# A nanobody on the helical face of SUI1

The surface we are looking at belongs to translation initiation factor SUI1 from Pseudanabaena. It is mostly helical, with leucines and an isoleucine lying among glutamines, asparagines and lysines, and a short stretch of loop at one edge. Our binder is a nanobody of 126 residues. Every structure and binding outcome here is a computed prediction, and none comes from an experiment.

The target sequence: MTKNRVVYREFGTPEEDDADNNVVDLPPQQQNIRIQATRRGRGGKTVTEVTGFQTTPENLNKLTKQLKNQCGAGGTAKDQAIEIQGDCAQKILQILLSLGYKAKVSGGK

The starting nanobody: QVQLQESGGGLVAAGGSLRLSCAASGNIDNIIAMGWYRQAPGKERELVASITILDTTTYADSVKGRFTISRDNAKNTVYLAMASLKPEDTAVYYCAANEIAALVPSRGDERFWQYWGQGTQVTVSS

Folding the sequences together gives this model.
Amino acid sequence: MTKNRVVYREFGTPEEDDADNNVVDLPPQQQNIRIQATRRGRGGKTVTEVTGFQTTPENLNKLTKQLKNQCGAGGTAKDQAIEIQGDCAQKILQILLSLGYKAKVSGGK
Amino acid sequence: QVQLQESGGGLVAAGGSLRLSCAASGNIDNIIAMGWYRQAPGKERELVASITILDTTTYADSVKGRFTISRDNAKNTVYLAMASLKPEDTAVYYCAANEIAALVPSRGDERFWQYWGQGTQVTVSS
Repeated sequence: MTKNRVVYREFGTPEEDDADNNVVDLPPQQQNIRIQATRRGRGGKTVTEVTGFQTTPENLNKLTKQLKNQCGAGGTAKDQAIEIQGDCAQKILQILLSLGYKAKVSGGK
Repeated sequence: QVQLQESGGGLVAAGGSLRLSCAASGNIDNIIAMGWYRQAPGKERELVASITILDTTTYADSVKGRFTISRDNAKNTVYLAMASLKPEDTAVYYCAANEIAALVPSRGDERFWQYWGQGTQVTVSS
């Protein structure tokens, strides 16, 4: 079927990824994910930050939707990280492990 | 509360192809991974392939390059395209799914999978 028919057209080379440092979609087991629940200020709300992704914006958004749904909380994705309102670190850990990520909760002290 | 139904099994000559389908129904919104297992007579059930909601796939070494797992756009059906079939591929093939429950994080461990189909027979004649 298709071998290489694309390239030229809009050269600038879309068919493969463009560069090693661009949006690379690494396998989950090659991404080292950190999960950390922190409080914002004195008496502030807890948020759970999930960092270390090296994946596409599409995959990050799919994952964010799933984490929000399962944690019953709001959240956003930005810059290879996800933020979920509240302390959801352990549930997020289990979900990420089930998806094949190397993940750990940081700051457990 | 998830039901899985396999289809597409049958008898095929060696070197031939088949495509298995697995339709999920019920409370499917929280399924995060689906996969195919197989069990040949006298052998233990083994993982053949898996796919996640992020389209990350895994394959048993014995089927790499010959089998392809995929999902449709609705995400409630998973396929196993099997090519270059060998008599050793003869088995009952089972669809399995994992939901949001905290489980053992190894896809090769049968306890990872919460829901199972009834199986479909694939027979490859020499």

We number straight along each chain, without an antibody numbering scheme. At the start, the binder's CDR1 loop places Ile32 against target Gln66, Ser98 and Leu99, while its Asn30 hydrogen bonds to target Asn69. CDR2 covers target Pro28, Asn59, Gln66, Leu99 and Tyr101, and its Asp55 forms a salt bridge with target Lys62. CDR3 rests on target Gln70, Leu97 and Ser98.

Each candidate makes one or two swaps in the best binder so far, which we call the parent sequence, and is compared with it.

## The loops over the target's helices

We begin with Ile32Gln in CDR1 and Leu54Met in CDR2, a pair that is predicted to bind far worse. In the parent sequence, Ile32 lies on target Gln66, Ser98 and Leu99, and Leu54 on target Asn59 and Tyr101. The candidate has no reliable placement on the target. Putting a polar amide beside a leucine may be costly, as may replacing a branched side chain with a flexible one, but we cannot separate the two effects.

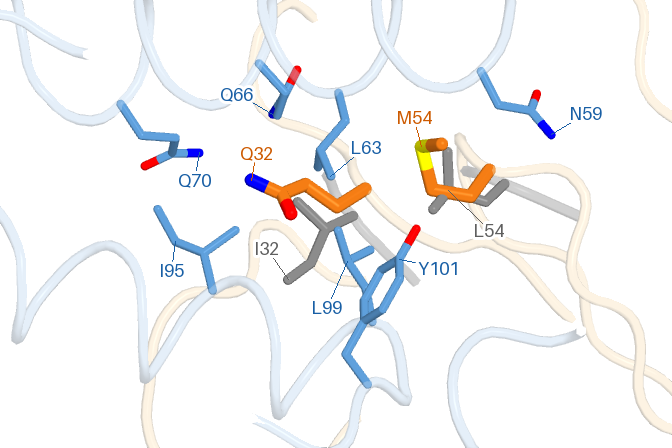
Ile32Gln and Leu54Met near target Asn59, Gln66, Leu99 and Tyr101, with old side chains in gray, new ones in orange and target residues in blue. Dashes in these pictures mark polar contacts in a single prediction; only those that persist from model to model count as bonds in the text.

Next comes Ile53Thr in CDR2, and predicted binding is far worse. Isoleucine rests against target Gln66, whereas with threonine no convincing complex emerges. Threonine keeps the branched shape but is shorter and carries a hydroxyl, so this spot may need more nonpolar surface.

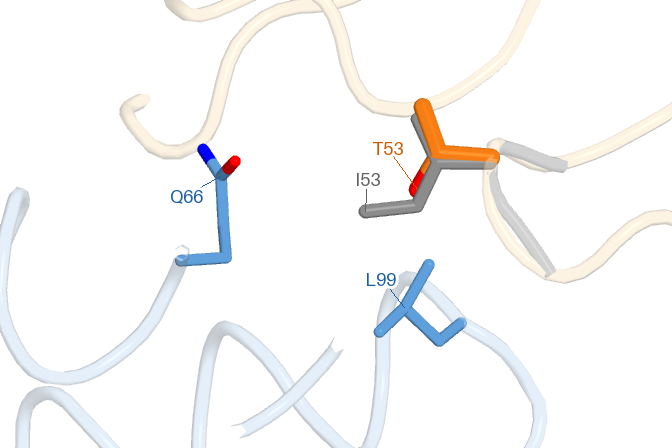
Ile53Thr, laid onto the earlier design's pose, beside target Gln66 and Leu99.

In CDR3, Phe112Thr is predicted to bind worse. The phenylalanine ring lies against target Ser98, and without it the binder's position becomes uncertain. A small side chain probably cannot provide the same cover.

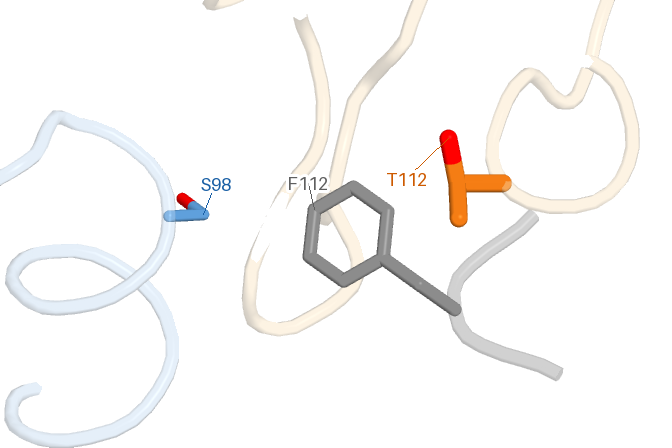
Phe112Thr next to target Ser98.

With Ile53Asn, the binder is expected to bind far worse. Asparagine could in principle hydrogen bond to target Gln66, which the isoleucine touches, but no dependable arrangement appears. As with threonine, polarity seems a poor substitute for hydrocarbon here. The starting design is still the parent sequence.

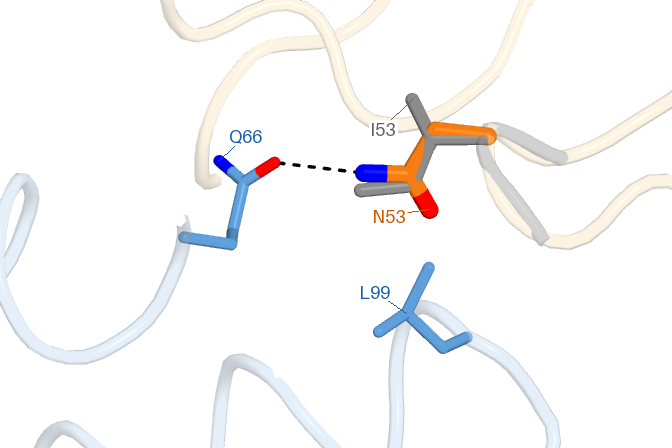
Ile53Asn beside target Gln66 and Leu99.

Now take Ile32Leu, which is predicted to bind better. The side chain keeps its contact with target Gln66 and trades Ser98 and Leu99 for Ile95. Leucine is the same size as isoleucine but branches farther from the backbone, which may bring its nonpolar tip closer to that hydrophobic partner. This candidate becomes the parent sequence.

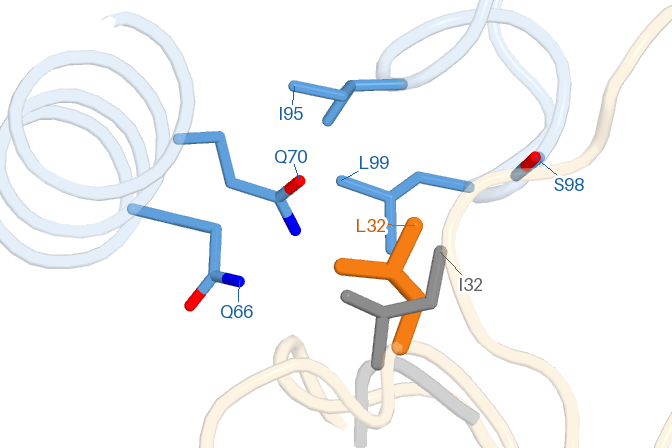
Ile32Leu among target Gln66, Ile95, Ser98 and Leu99.

Combining Ile53Phe in CDR2 with Ala101Ser in CDR3 gives a candidate predicted to bind better. In the parent sequence, Ile53 touches target Gln66 and Leu99. Phenylalanine keeps both and extends to Lys62 and Leu63, and the backbone of binder Asp29 gains a hydrogen bond to target Gln66. Binder Ala101 only brushes target Gln94 and Ser98, and the serine brushes just Gln94.

A broad ring suits a patch of leucines and the carbon stems of lysine and glutamine. That is a plausible explanation, but neither swap is tested alone, so the credit stays with the pair. Both enter the parent sequence.

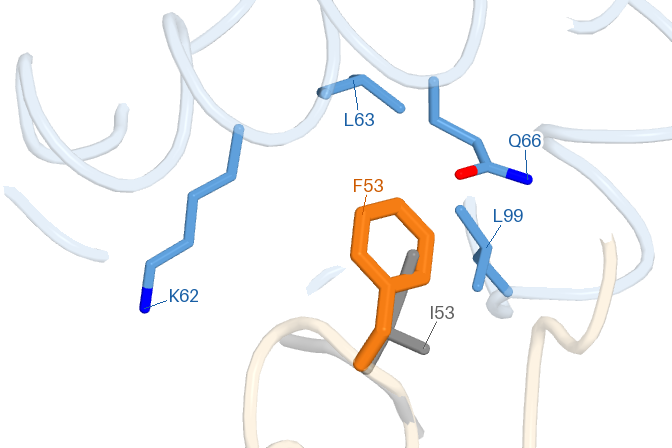
Ile53Phe against target Lys62, Leu63, Gln66 and Leu99.

## CDR2 and the margins of the site

One position along, Leu54Tyr is predicted to bind far worse. Leucine here sits against target Asn59, Lys62 and Tyr101, while the tyrosine candidate finds no trustworthy fit. A long, rigid ring may be too much for that space.

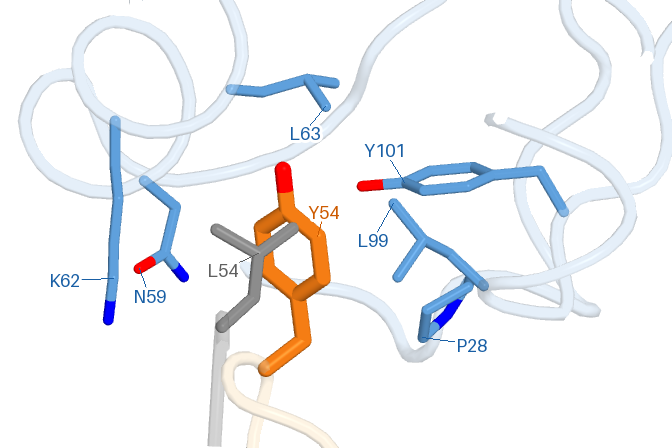
Leu54Tyr near target Asn59, Lys62 and Tyr101.

For Asn98Asp in the binder's CDR3, the prediction is worse binding. Both side chains merely graze the target's Ser98, so the contacts do not explain the result. The shape hardly changes, which leaves the added negative charge as a possible cause.

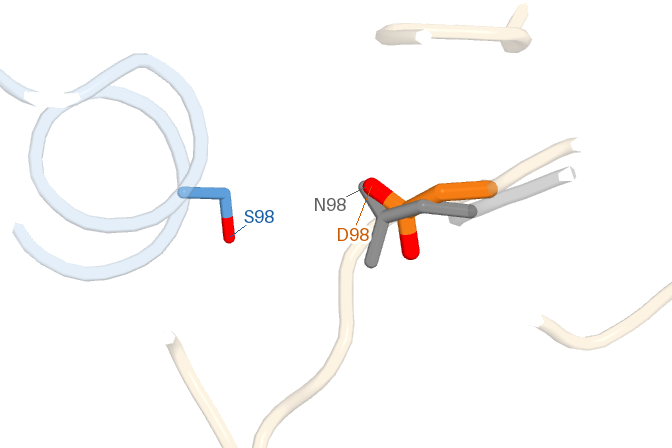
The binder's Asn98Asp swap beside the target's Ser98.

Leu54Gln gives far worse predicted binding. Where leucine lies against target Asn59, Lys62 and Tyr101, glutamine hydrogen bonds to Asn59 and Tyr101 and still leans on the latter. The backbone of binder Asn30 also gains a hydrogen bond to target Gln70. But the Lys62 contact goes, binder Thr56 leaves target Pro28, and binder Ile100 leaves target Lys91. Polar groups must give up water to pair with each other, so the new bonds may gain too little to repay the lost packing.

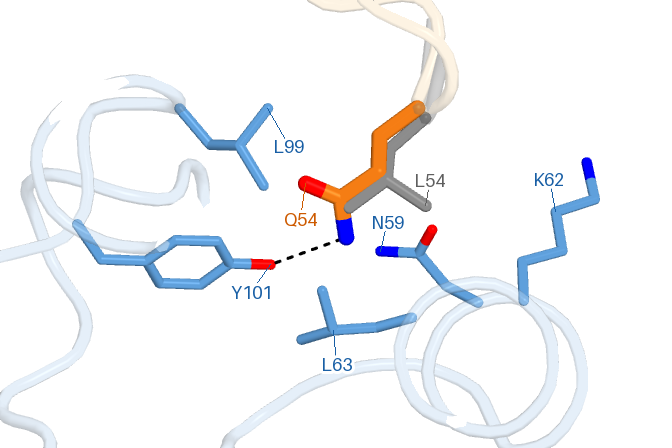
Leu54Gln with target Asn59, Lys62 and Tyr101.

Then we have Phe53Ser, also predicted to bind far worse. A hydrogen bond to target Gln66 replaces the ring's spread across Lys62, Leu63, Gln66 and Leu99. The neighbors adjust, with binder Leu54 reaching target Leu63 and Leu99, and binder Leu32 shifting from target Gln66 to Ser98. Binder Asp29 loses its backbone bond to target Gln66, and binder Asn30 no longer packs against target Gln70. The ring appears to support the seating of CDR1 as well as filling its own patch.

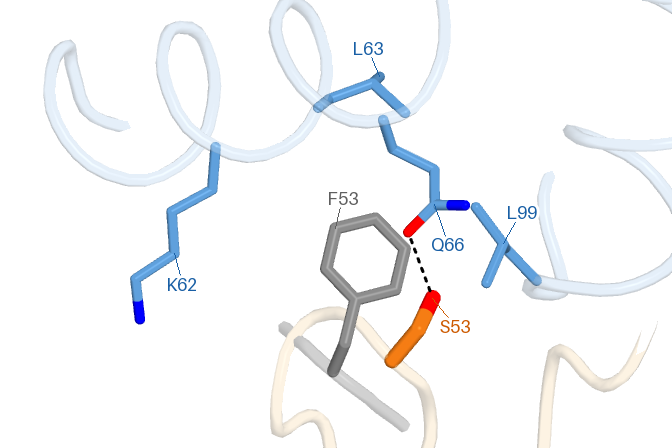
Phe53Ser beside target Lys62, Leu63, Gln66 and Leu99.

Removing a CDR2 side chain with Asp55Gly is predicted to make binding worse. By now the aspartate only skims target Lys62, and glycine makes no lasting contact. An unfavorable approach between the binder's framework Arg71 and that lysine, both positive, also disappears, yet the candidate still loses. Aspartate may offer a loose electrostatic attraction, or glycine may make the loop too mobile.

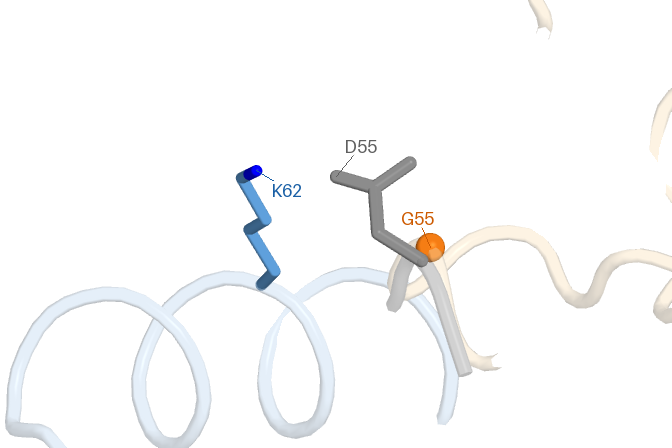
Asp55Gly near target Lys62.

## CDR1 and CDR2 around the target's Gln66

We return to CDR1 for Leu32Tyr, and the candidate is predicted to bind far worse. Leucine fits against target Gln66 and Ile95, but with tyrosine the complex is no longer well defined. The larger ring and its hydroxyl probably suit this spot less than a compact hydrocarbon does.

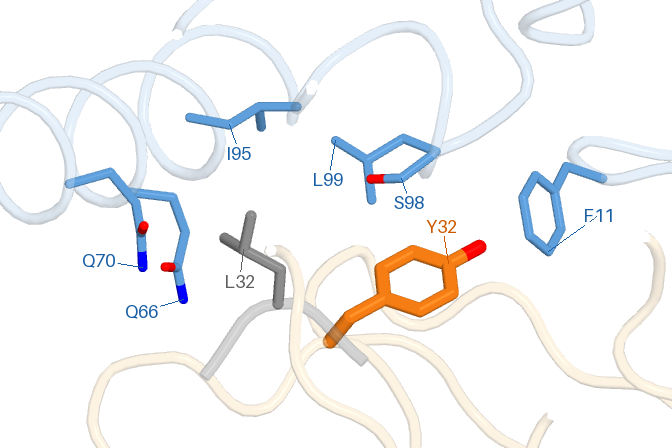
Leu32Tyr among target Gln66, Gln70, Ile95 and Leu99.

Nearby, Asn30Ser is expected to bind worse. The parent sequence's asparagine hydrogen bonds to target Asn69 and Gln70 and also rests against Gln70. Serine manages only a faint touch on Gln70. It is polar too, but apparently too short to reach the same partners.

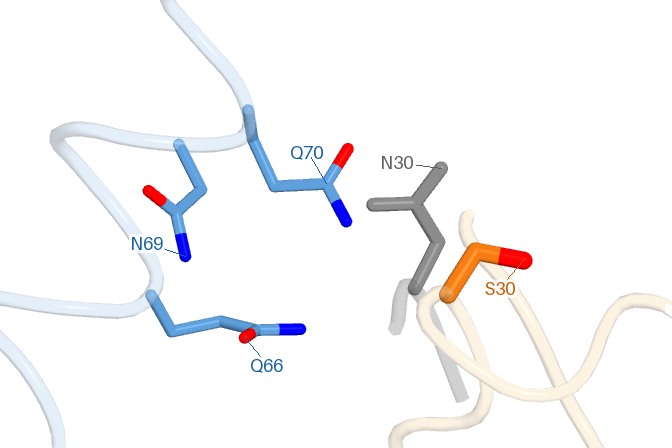
Asn30Ser facing target Gln66, Asn69 and Gln70.

The prediction for Phe53Gly is far worse binding. Glycine has no side chain to cover target Lys62, Leu63, Gln66 and Leu99, and the binder has no credible placement. Lost packing and a looser backbone could both contribute.

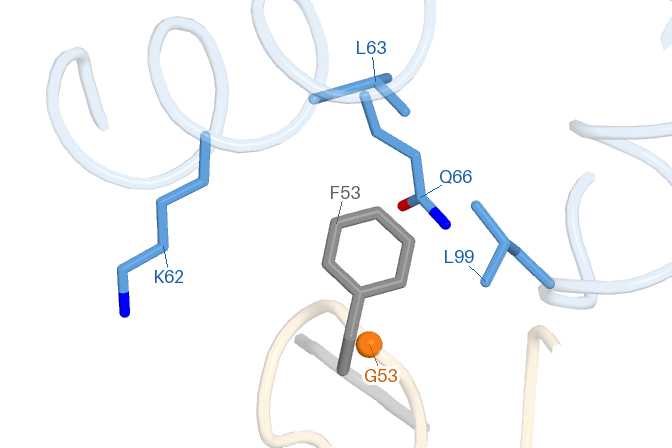
Phe53Gly at target Lys62, Leu63, Gln66 and Leu99.

Together, Leu32Trp and Phe53Thr are predicted to bind far worse. We replace both the leucine on target Gln66 and Ile95 and the ring on the adjoining patch, and no reliable complex results. Extra bulk at one position evidently does not make up for less at the other. Threonine at 53 has already fared badly in an earlier parent sequence, so we cannot judge the tryptophan separately.

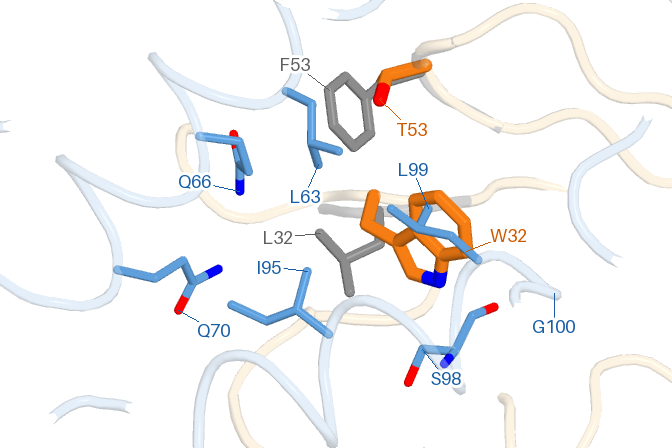
Leu32Trp and Phe53Thr, laid onto the earlier design's pose, near target Leu63, Gln66, Ile95 and Leu99.

Phe53Tyr adds a hydroxyl to the ring, and it is predicted to bind far worse. Tyrosine keeps target Lys62, Gln66 and Leu99 but loses Leu63. Binder Asp29 also gives up its backbone bond to target Gln66, and packing is lost between binder Asn30 and target Gln70 and between binder Ile100 and target Lys91. The likely reading is that a polar tip fits poorly beside the target's leucines and shifts the whole binder.

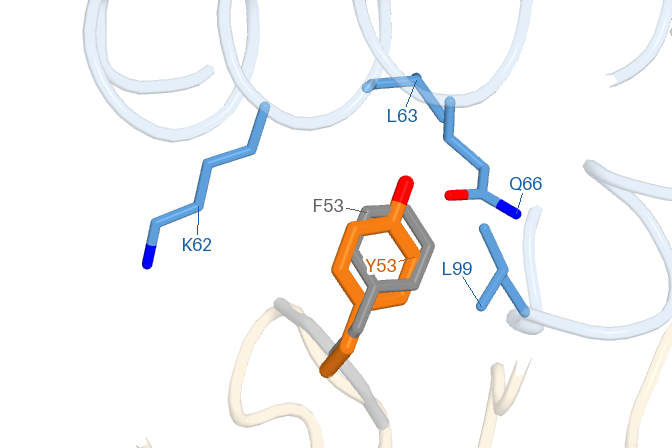
Phe53Tyr against target Lys62, Leu63, Gln66 and Leu99.

When Leu32Glu is paired with Arg107Met in CDR3, predicted binding is far worse. In the parent sequence, Leu32 meets target Gln66 and Ile95, while Arg107 lightly touches target Ser98, Leu99 and Gly100. The candidate cannot be placed with confidence. A carboxylate beside an isoleucine is likely to be costly, though losing the arginine may matter too.

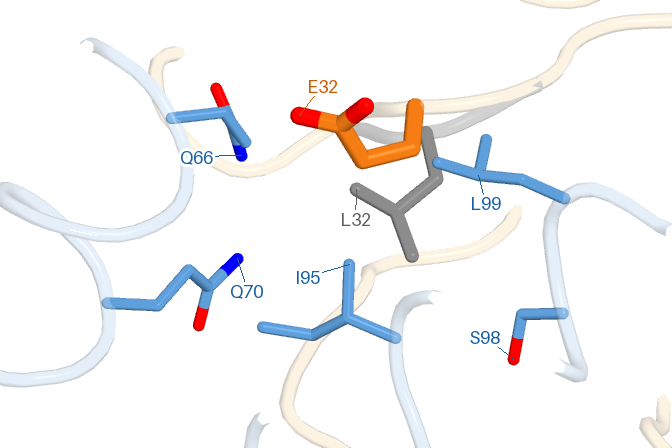
Leu32Glu, laid onto the earlier design's pose, near target Gln66, Ile95 and Leu99.

Back in CDR2, Leu54Phe is predicted to bind far worse. The leucine's contacts with target Asn59, Lys62 and Tyr101 give way to an uncertain complex. Phenylalanine is hydrophobic and lacks tyrosine's hydroxyl, yet both rings fare badly here, which suggests that shape matters as well as polarity.

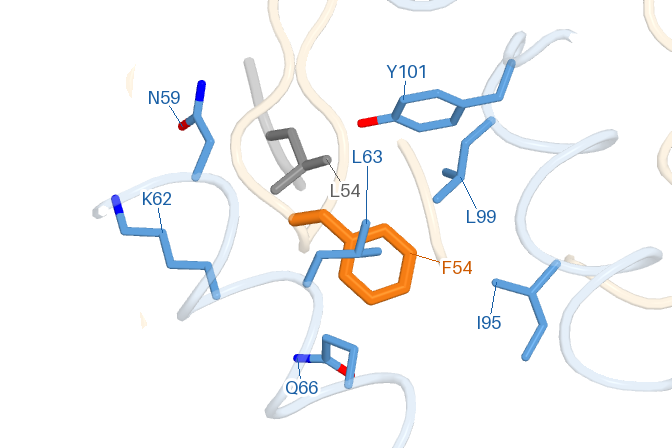
Leu54Phe near target Asn59, Lys62 and Tyr101.

With Ala33Val in CDR1, we get a candidate predicted to bind better. Alanine has no persistent contact with the target, whereas valine just reaches its Ser98 and Leu99. Binder Arg107 also gains a hydrogen bond to the backbone of target Leu99. Since valine's own contact is light, it may act partly by settling the neighboring CDR3 loop. We carry this swap forward.

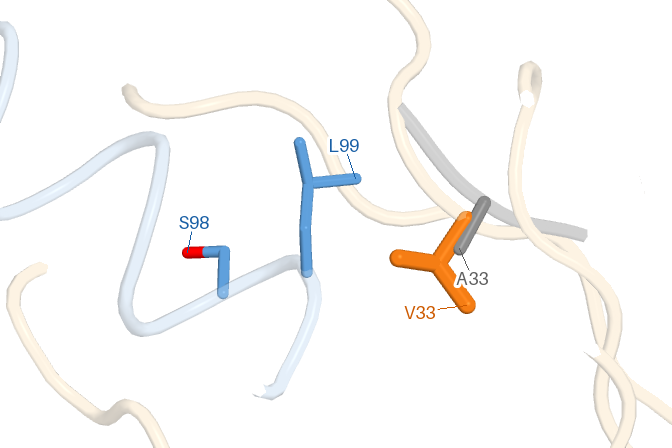
Ala33Val beside target Ser98 and Leu99.

## The interface as a whole

That candidate is the best overall, carrying Ile32Leu, Ala33Val, Ile53Phe and Ala101Ser. It is predicted to bind far better than the starting nanobody, and its interface is modelled with confidence.

The final sequence: QVQLQESGGGLVAAGGSLRLSCAASGNIDNILVMGWYRQAPGKERELVASITFLDTTTYADSVKGRFTISRDNAKNTVYLAMASLKPEDTAVYYCAANEISALVPSRGDERFWQYWGQGTQVTVSS

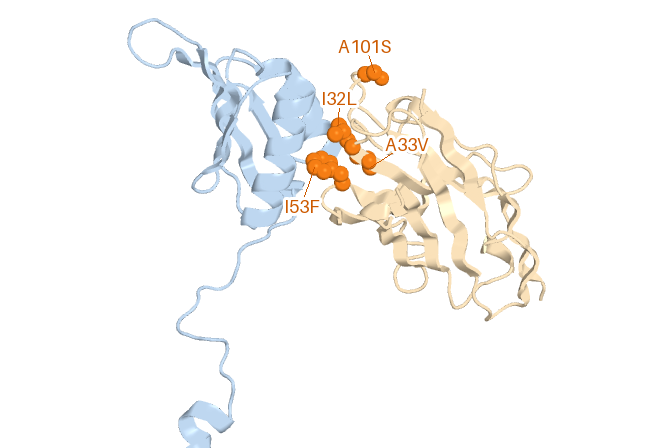
The whole final complex, with the target in pale blue, the binder in pale orange and side chains that differ from the start as orange spheres.

So what does this target want from a binder? The predictions favor well-fitted nonpolar side chains at the center. Binder position 53 does best with phenylalanine, spanning target Lys62, Leu63, Gln66 and Leu99. Position 32 favors leucine, against target Gln66 and Ile95, with valine next door at 33. Position 54 also favors leucine, which in the final model rests on target Lys62.

Around that center, the predictions favor keeping binder Asn30 by target Gln70, Phe112 on target Ser98, and Asp55 and Asn98 despite their light contacts. The final model also has binder Thr52 on target Leu99, Thr56 on target Pro28, and Ile100 across target Gln70, Lys91, Gln94 and Ile95, though no swap tests these. Hydrogen bonds run from the backbone of binder Asp29 to target Gln66, and from binder Arg107 to the backbone of target Leu99.

The predictions argue against small or polar side chains at binder position 53, even tyrosine, against tyrosine at 32, and against aromatic rings or glutamine at 54. On this surface, they favor keeping close nonpolar packing over trading it for a new hydrogen bond.